Reading an antibody interface one substitution at a time

The target is a DUF4440 domain-containing protein from Exiguobacterium, possibly one domain of it: MTLENTMHQLQESMLKGDLTQVSHLLSPEFTFIDALGRSFDAETYLDHYVDPENIRWLSRTDDFSYIDHFEDTAIQYSLTEDRFEYGTTQYVGRFRVVSVYRATTEGWKWHFGQLTSLDPS
The binder is an antibody Fv, its heavy chain called HC and its light chain LC, each numbered sequentially from its own first residue: VH: QVQLQESGPGLVQPSQSLSITCTVSGFSLKAYTIHWVRQSPGKGLEWLGVIWSDDKTYYNAAFISRLSISKDNSKSQVFFKMNSLQTNDTAIYFCVREALVLKVLYYWGQGTLVTVSA VL: DVLMTQTPLSLPVSLGDQASISCRSSQTLLDSDGDNRLEWYLQKPGQSPKLLIYKASNRASGVPDRFSGSGSGTDFTLKISRVEAADLGVYYCFQSVNYPYTFGGGTKLEIK

This is the structural model for those sequences.
Amino acid sequence: MTLENTMHQLQESMLKGDLTQVSHLLSPEFTFIDALGRSFDAETYLDHYVDPENIRWLSRTDDFSYIDHFEDTAIQYSLTEDRFEYGTTQYVGRFRVVSVYRATTEGWKWHFGQLTSLDPS
Amino acid sequence: QVQLQESGPGLVQPSQSLSITCTVSGFSLKAYTIHWVRQSPGKGLEWLGVIWSDDKTYYNAAFISRLSISKDNSKSQVFFKMNSLQTNDTAIYFCVREALVLKVLYYWGQGTLVTVSA
Amino acid sequence: DVLMTQTPLSLPVSLGDQASISCRSSQTLLDSDGDNRLEWYLQKPGQSPKLLIYKASNRASGVPDRFSGSGSGTDFTLKISRVEAADLGVYYCFQSVNYPYTFGGGTKLEIK
Repeated sequence: MTLENTMHQLQESMLKGDLTQVSHLLSPEFTFIDALGRSFDAETYLDHYVDPENIRWLSRTDDFSYIDHFEDTAIQYSLTEDRFEYGTTQYVGRFRVVSVYRATTEGWKWHFGQLTSLDPS
Repeated sequence: QVQLQESGPGLVQPSQSLSITCTVSGFSLKAYTIHWVRQSPGKGLEWLGVIWSDDKTYYNAAFISRLSISKDNSKSQVFFKMNSLQTNDTAIYFCVREALVLKVLYYWGQGTLVTVSA
Repeated sequence: DVLMTQTPLSLPVSLGDQASISCRSSQTLLDSDGDNRLEWYLQKPGQSPKLLIYKASNRASGVPDRFSGSGSGTDFTLKISRVEAADLGVYYCFQSVNYPYTFGGGTKLEIK
């Protein structure tokens, strides 16, 4: 599976809340740091940011992306606008996103993600 | 916010059947694998069986003749039934959520004590 | 069934000591992917077991680096470099390579 296919499937699966598909695209060592500085592993990321029991994604758009590729590792830099519901409240946020992907025998996996908020605090 | 909570009868007489309900919250049950484990003074921790997201099951051979696991995704409940209880079935019974990525036993319920006594 | 033998059964320590717990399996725990399907759990008094180490040597999220797991095949070790009060309880090893999945008998880490 190419890196571009992994990134595409990841975005589609997250928008659909497809826990099983997203779980196949995460490395076992996956770490995510959200815009509040909270750290998540693969399991807690799935619970908090994917599971439709807890979150409903409305949209995610990418305005800019650059990929720096090193053998079995790729670093993606992007700007996003995310819209989602958590509980009964809708949120809109704009973020600078850094993602690290690792090539494995099963294809490319998302290994690390970090958000920095672009919105005024 | 992920929670699993077992609810069982507490006290059961020998030869009776045991029914335990595991009620889950904070996750979509239909996407996860749930295991059952018990803990007793005589045998420590014992793995009893599993129900996968597609409702298929697999049971420890030592219990297969008297064990049944099922679930209702719409109610966020997993059901455990074991027939023909004896005093050595006295234990704390746990339901346990498997991690999706690591495929390990990850979130454990608090457990429910079942005492088998005449 | 895969037999999981833990030693010692009881491990009295002083706070700040190093502790070492052994788990031996009757069959190899290597799966077809080359991973050792061996986990370590800690059960504190009155609580459910909590995952410490997966696949023999990997710390679960939030587990301090004073915990380390090692070993391969049939012989595994959990080490705690400096025991703290929060580390007291019963440690279990667990295999998920062959049905039925099985636990070790437990090692109680307790104050001298």
Every structure and every outcome here is computed; nothing has been measured.

What happens if HC Arg97 to Lys, HC Leu100 to Lys and LC Tyr54 to Asp are made together? In the starting design, our first template, Arg97 forms a salt bridge with target Glu43 and Asp47. Leu100 packs against target Leu19, Ser23 and Leu46, and its backbone hydrogen-bonds to Glu43. LC Tyr54 only grazes Pro28. The mutant is strongly disfavored by the calculation, and the template stands. The model offers no trustworthy placement for the new residues. One likely reason is that Lys100 brings a charge to a spot lined by oily leucines.

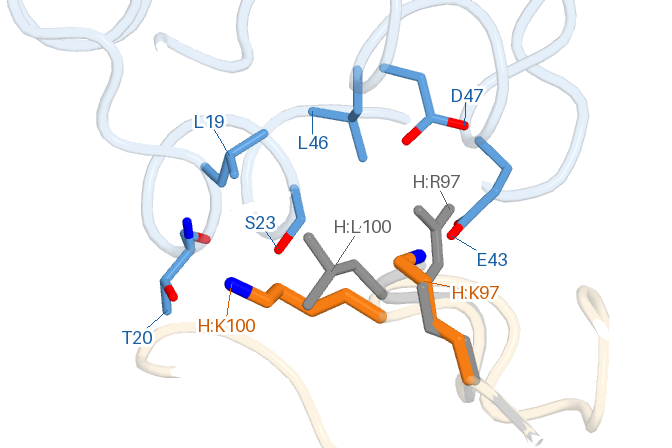
HC Leu100 to Lys and Arg97 to Lys, laid onto the earlier design's pose near target Leu19, Glu43, Leu46 and Asp47, with old side chains gray, new ones orange and target residues blue. These views use one predicted model apiece and draw its polar contacts as dashes; a bond that most other predictions lack is treated as absent in the text.

Now consider HC Phe27 to Met, HC Ala31 to Gly and HC Tyr106 to Leu. Which of these old contacts matter? Phe27 lies lightly against target Asp47, Asp51 and Glu53; Ala31 packs on Leu19; Tyr106 hydrogen-bonds to Asp41 and packs on Glu43. This mutant is predicted to impair binding severely, so the template is unchanged. No reliable new contacts can be read. Leu106 has no polar group to replace the tyrosine's hydrogen bond, which may be part of the cost.

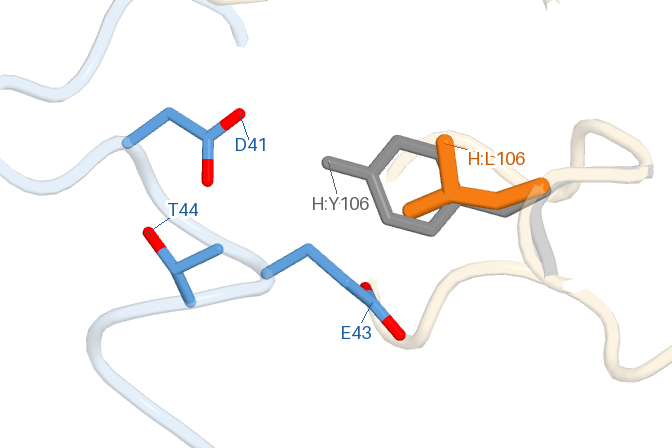
HC Tyr106 to Leu, laid onto the earlier design's pose near target Asp41, Glu43 and Thr44.

Can the salt bridge be traded for a neutral side chain? Take HC Arg97 to Asn with HC Leu100 to Ile. Arg97 pairs with target Glu43 and Asp47, while Leu100 sits on Leu19, Ser23 and Leu46, with its backbone bonded to Glu43. The calculation disfavors the pair by a large margin, and we keep the template. The predicted pose is too uncertain to show what replaces the old contacts. Asn97 carries no positive charge to answer the two acids, a plausible contributor, though Ile100 was changed alongside it.

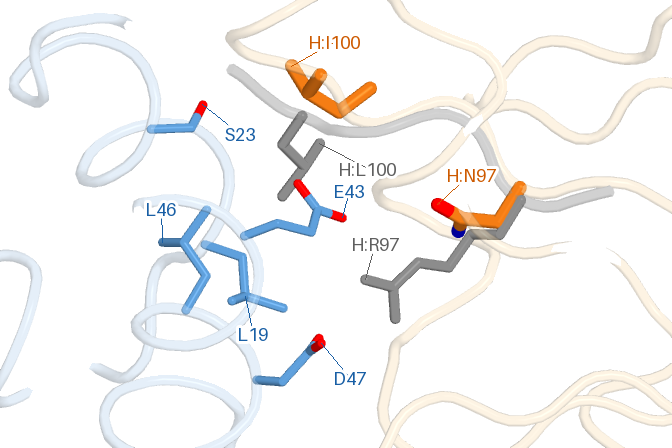
HC Leu100 to Ile and Arg97 to Asn, laid onto the earlier design's pose near target Leu19, Ser23, Glu43, Leu46 and Asp47.

What if HC Phe27 becomes Arg, HC Val101 becomes Thr and HC Tyr106 becomes Arg? Phe27 makes its light contact with the acidic group Asp47, Asp51 and Glu53. Val101 packs on target Ser23, Leu26 and Ala42. Tyr106 bonds to Asp41 and leans on Glu43. Binding is predicted to be much impaired, and the template holds its place. Again the new side chains cannot be placed with confidence. Thr101 puts a polar hydroxyl where Val met oily neighbors, which may hurt.

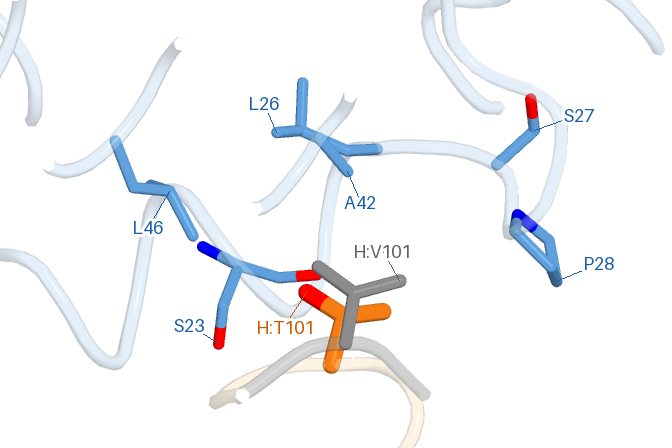
HC Val101 to Thr, laid onto the earlier design's pose near target Ser23, Leu26, Pro28, Ala42 and Leu46.

How much does a gentle pair matter, HC Leu102 to Ile and HC Tyr107 to Phe? Leu102 packs on target Pro28, and Tyr107 makes slight contact with Thr44 and Asp47. This mutant is predicted to improve binding, and both substitutions enter the template. Ile102 still packs on Pro28, and Phe107 lightly meets Glu43 and Asp47. Elsewhere, the Val101 backbone gains a hydrogen bond to Glu43, and LC Ser61 gains one to Asp41. Ile is as oily as Leu and close in size, which probably explains why the Pro28 contact survives. Which change brings the gain is not settled.

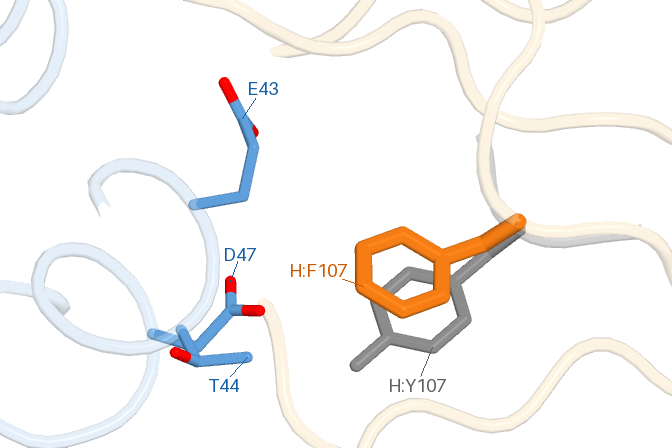
HC Tyr107 to Phe near target Glu43, Thr44 and Asp47.

Suppose HC Asp54 becomes Lys while HC Phe107 returns to Tyr. What should we expect? Asp54 has no steady contact with the target, and Phe107 has only its light touch on Glu43 and Asp47. The result is strongly disfavored, so Phe107 stays. The new residues have no dependable position, and the old contacts do not explain so large a loss. Tyr107 was present in the starting design, so it is not obviously ruinous by itself.

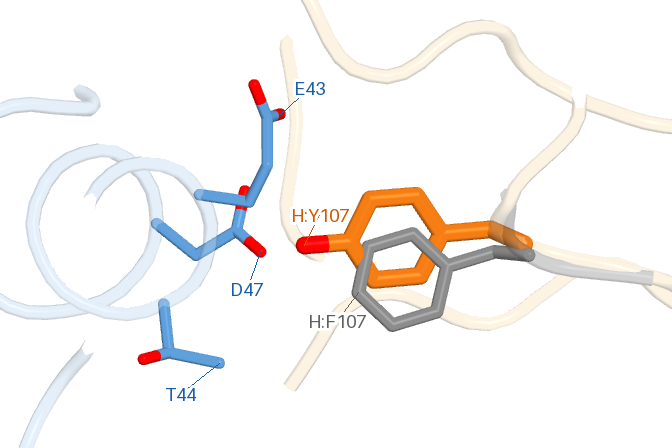
HC Phe107 to Tyr, laid onto the earlier design's pose near target Glu43, Thr44 and Asp47.

Is there room for a slightly larger oily residue at 101? Here HC Val101 to Ile comes with HC Phe107 to Val and LC Tyr54 to Glu. Val101 packs on target Ser23, Leu26 and Ala42, with its backbone bonded to Glu43; Phe107 skims Glu43 and Asp47; LC Tyr54 brushes Pro28. The calculation puts this mutant far below the template, which is retained. It yields no interpretable contacts. Since Ile is as oily as Val, added size is the likelier objection if position 101 is at fault.

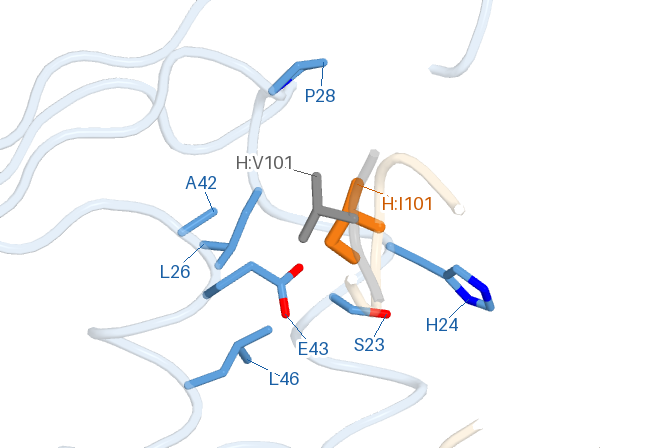
HC Val101 to Ile, laid onto the earlier design's pose near target Ser23, Leu26, Ala42, Glu43 and Leu46.

Would an aromatic ring serve at HC 100, and an acid at LC 61? The substitutions are HC Leu100 to Phe and LC Ser61 to Asp. Leu100 holds its place on target Leu19, Ser23 and Leu46, plus the backbone bond to Glu43. LC Ser61 packs on and hydrogen-bonds to Asp41. Predicted binding falls sharply, and the template remains. The modelled arrangement is not firm enough to interpret. Asp61 would face target Asp41 with the same negative charge, a likely penalty, though Phe100 may share the blame.

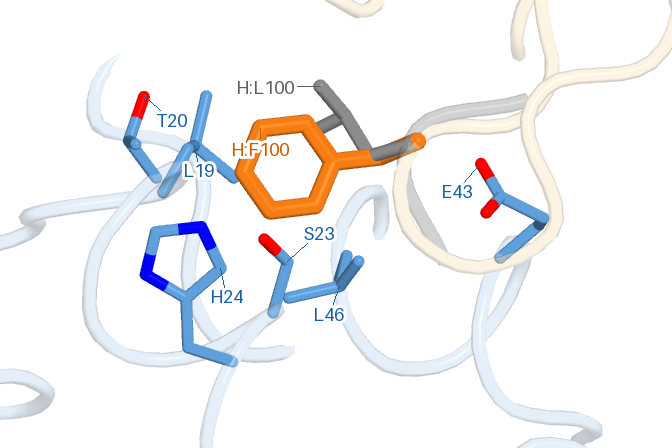
HC Leu100 to Phe, laid onto the earlier design's pose near target Leu19, Ser23, Glu43 and Leu46.

What do HC Gly26 to Leu, HC Ala99 to Ser and LC Ser61 to Leu do together? The Gly26 backbone hydrogen-bonds to target Asn54, Ala99 packs on Glu43, and LC Ser61 both packs on and bonds to Asp41. The calculation favors this mutant, and all three substitutions are carried forward. Leu26 keeps the backbone bond, and Ser99 still packs on Glu43. LC Leu61 now packs on Phe40 as well as Asp41. Arg97 gains packing on Glu43, while the Val101 backbone loses its bond there. The oily match between Leu61 and Phe40 may help, but the three changes are not separated.

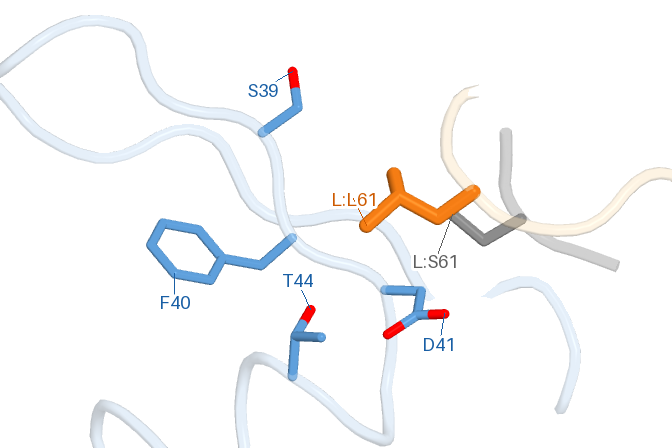
LC Ser61 to Leu near target Ser39, Phe40, Asp41 and Thr44.

Should a positive charge beside an acid help? Try HC Ser99 to Arg with HC Phe27 to Leu. Ser99 packs on target Glu43, and Phe27 rests lightly near Asp47, Asp51 and Glu53. The mutant is heavily disfavored, leaving the template as it was. Neither new side chain settles into a credible position. Arg99 has a charge suited to Glu43, so its much greater size may be the difficulty, if this position is responsible.

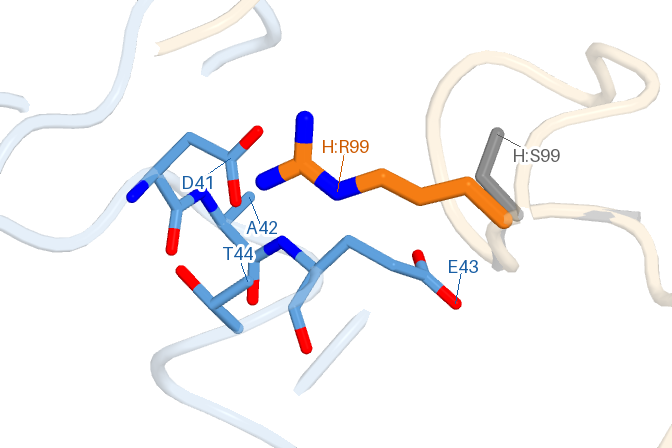
HC Ser99 to Arg, laid onto the earlier design's pose near target Asp41, Ala42, Glu43 and Thr44.

What about HC Val101 to Ser with HC Tyr106 to Arg? Val101 packs on target Ser23, Leu26 and Ala42; Tyr106 hydrogen-bonds to Asp41 and packs on Glu43. A large loss of binding is predicted, and neither substitution is kept. The model cannot say with confidence where they sit. Ser101 is smaller and more polar than Val, so it probably offers less to Leu26 and Ala42.

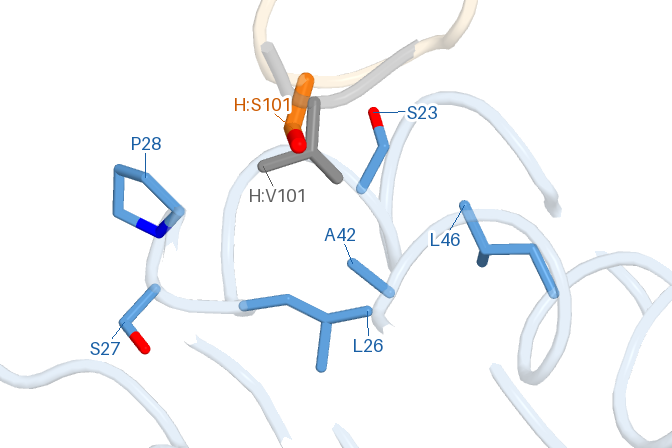
HC Val101 to Ser, laid onto the earlier design's pose near target Ser23, Leu26, Pro28, Ala42 and Leu46.

Can new contacts coexist with a poor result? Consider HC Leu26 to Phe, HC Ser28 to Asp and LC Tyr54 to Arg. The Leu26 backbone bonds to target Asn54. Ser28 bonds to Asp51 through both backbone and side chain. LC Tyr54 touches Pro28 and Glu29 lightly. This mutant is predicted to bind far worse, and the template is kept. Phe26 and Asp28 retain their backbone bonds, and the Arg54 side chain gains one to the backbone of Pro28. Yet Arg97 loses packing on Glu43, Leu100 on Leu19, and Val101 on Leu26. Asp28 also sits near Glu53, and repulsion between like charges may contribute.

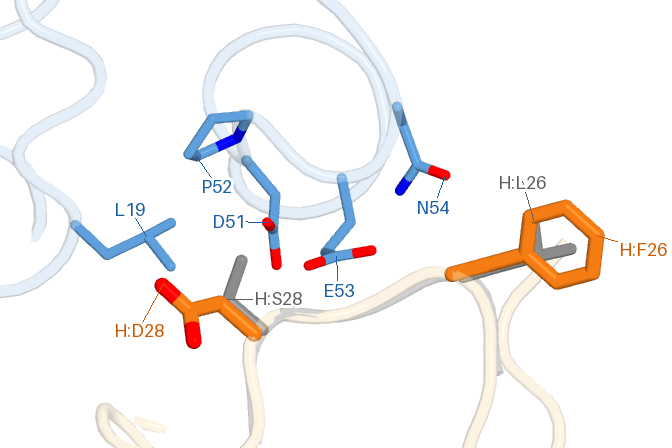
HC Ser28 to Asp and Leu26 to Phe near target Asp51, Pro52, Glu53 and Asn54.

And if residue 28 is longer but uncharged? HC Ser28 to Gln is paired with HC Ile102 to Thr. Ser28 has its two kinds of hydrogen bond to target Asp51, and Ile102 packs on Pro28. The calculation sees essentially no change, so the template is left alone. Gln28 keeps the backbone bond and packs on Asp51 and Pro52; Thr102 still packs on Pro28; Arg97 loses its packing on Glu43. Neutral Gln avoids a like-charge clash with the nearby acids, perhaps one reason it is tolerated.

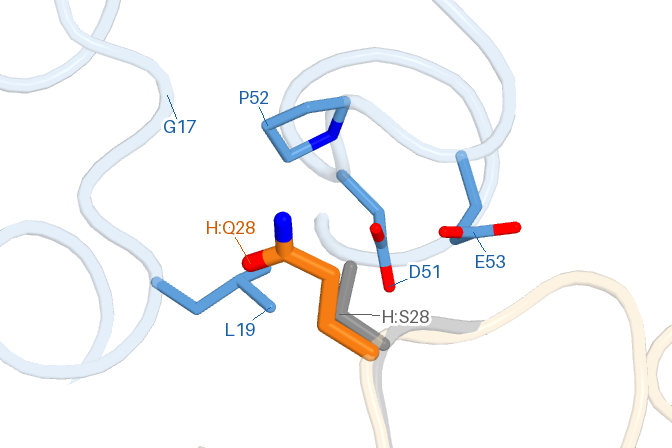
HC Ser28 to Gln near target Leu19, Asp51, Pro52 and Glu53.

Could the largest aromatic side chain fill the site at 100? The mutant carries HC Leu100 to Trp and HC Glu98 to Asp. Leu100 packs on target Leu19, Ser23 and Leu46 and has its backbone bond to Glu43, which Glu98 barely reaches. The two changes are strongly disfavored, and the template does not move. No convincing placement emerges for either. Trp is much bulkier than Leu, so crowding is a reasonable suspicion.

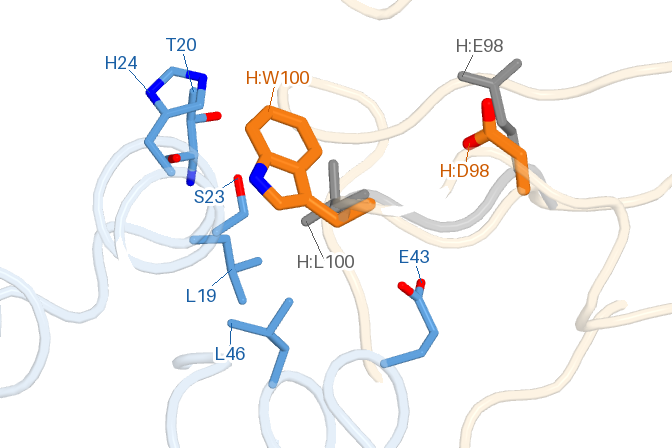
HC Leu100 to Trp and Glu98 to Asp, laid onto the earlier design's pose near target Leu19, Ser23, Glu43 and Leu46.

What follows from removing a side chain altogether? HC Ser99 to Gly is joined by HC Trp52 to Asp. Ser99 packs on target Glu43; Trp52 makes no steady contact. Binding is predicted to improve, and both substitutions join the template. Gly99 now only grazes Glu43, and Asp52 remains without a steady contact. The Val101 and Ile102 backbones each gain a hydrogen bond to Glu43, and Ile102 packs on Asp41. Against that, Tyr32 loses its packing on Leu19 and its bond to Asp47, and Arg97 loses packing on Glu43. The contacts show a trade, not a clear cause.

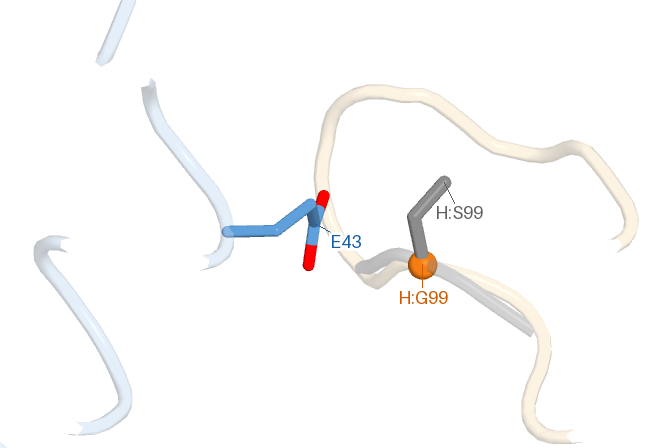
HC Ser99 to Gly near target Glu43.

Does Tyr106 need its hydroxyl, or only its ring? HC Tyr106 to Phe is tested with HC Phe27 to Leu and HC Val101 to His. Tyr106 bonds to target Asp41 and packs on Asp41 and Glu43. Phe27 lies lightly by Asp47, Asp51 and Glu53. Val101 packs on Ser23, Leu26, Pro28 and Ala42, its backbone bonded to Glu43. The mutant is predicted to be far weaker, and the template persists. Its new contacts are unresolved. Phe106 keeps the ring but cannot make the side-chain hydrogen bond, a possible cost that the other two changes obscure.

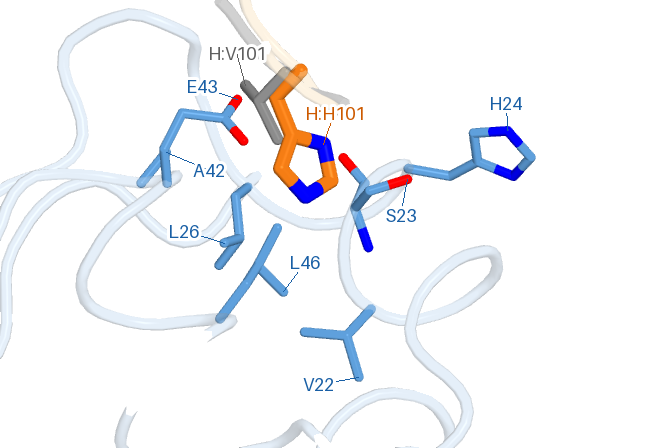
HC Val101 to His, laid onto the earlier design's pose near target Ser23, Leu26, Ala42, Glu43 and Leu46.

Finally, what of HC Phe27 to Leu, HC Leu100 to Arg and LC Leu61 to Pro? Phe27 has its light acidic contacts. Leu100 packs on target Leu19, Ser23 and Leu46, with its backbone bond to Glu43. LC Leu61 packs on Ser39, Phe40 and Asp41. The calculation rejects this combination decisively, and none of it is adopted. The new residues lack a believable pose. Arg100 sets a charge among oily neighbors, a probable burden.

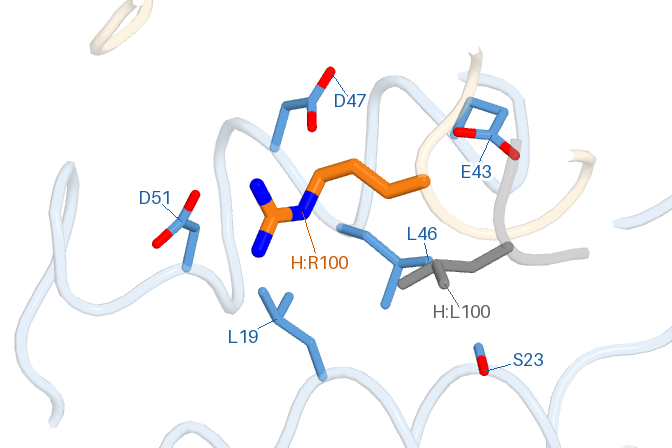
HC Leu100 to Arg near target Leu19, Ser23, Glu43, Leu46 and Asp47.

The last template is therefore the overall best, and it is predicted to be far better than the starting design. It carries HC Gly26 to Leu, Trp52 to Asp, Ala99 to Gly, Leu102 to Ile and Tyr107 to Phe, with LC Ser61 to Leu: VH: QVQLQESGPGLVQPSQSLSITCTVSLFSLKAYTIHWVRQSPGKGLEWLGVIDSDDKTYYNAAFISRLSISKDNSKSQVFFKMNSLQTNDTAIYFCVREGLVIKVLYFWGQGTLVTVSA VL: DVLMTQTPLSLPVSLGDQASISCRSSQTLLDSDGDNRLEWYLQKPGQSPKLLIYKASNRALGVPDRFSGSGSGTDFTLKISRVEAADLGVYYCFQSVNYPYTFGGGTKLEIK

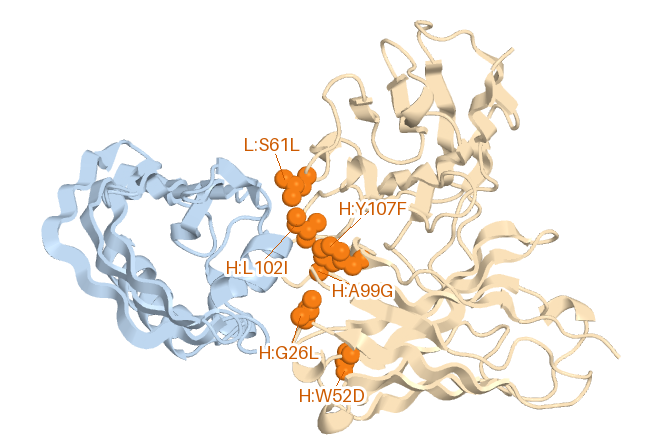
The whole final complex, with the target pale blue, the binder pale orange and the side chains that differ from the start shown as orange spheres.

What, then, does this target want from a binder? The predictions favor an oily center framed by polar and charged contacts. At HC 100, keep Leu against target Leu19, Ser23 and Leu46: Lys, Arg, Ile, Phe and Trp all appear only in much poorer mutants. At HC 101, keep Val: Thr, Ser, Ile and His fare no better. At HC 97, Arg suits the acids Glu43 and Asp47, and neither Lys nor Asn appears in a favored mutant. At HC 106, Tyr offers both a ring and a hydrogen bond to Asp41; Leu, Phe and Arg all come with large losses. Every one of these changes had company, so the pattern is suggestive, not proof.

Around that center, small residues suit HC 99, and an oily residue suits HC 102, though Thr seems tolerable there. Leu at LC 61 fits beside Phe40, while Asp and Pro appear in failures. Ser is a sound choice at HC 28, Gln looks acceptable, and Asp is best avoided near Glu53. Phe at HC 27 and Tyr at LC 54 are also safer left alone, since every mutant that changes either is strongly disfavored, always with other substitutions present. Above all, the predictions advise against placing charge or extra bulk in the oily center, and against assuming that a positive charge near an acid is enough.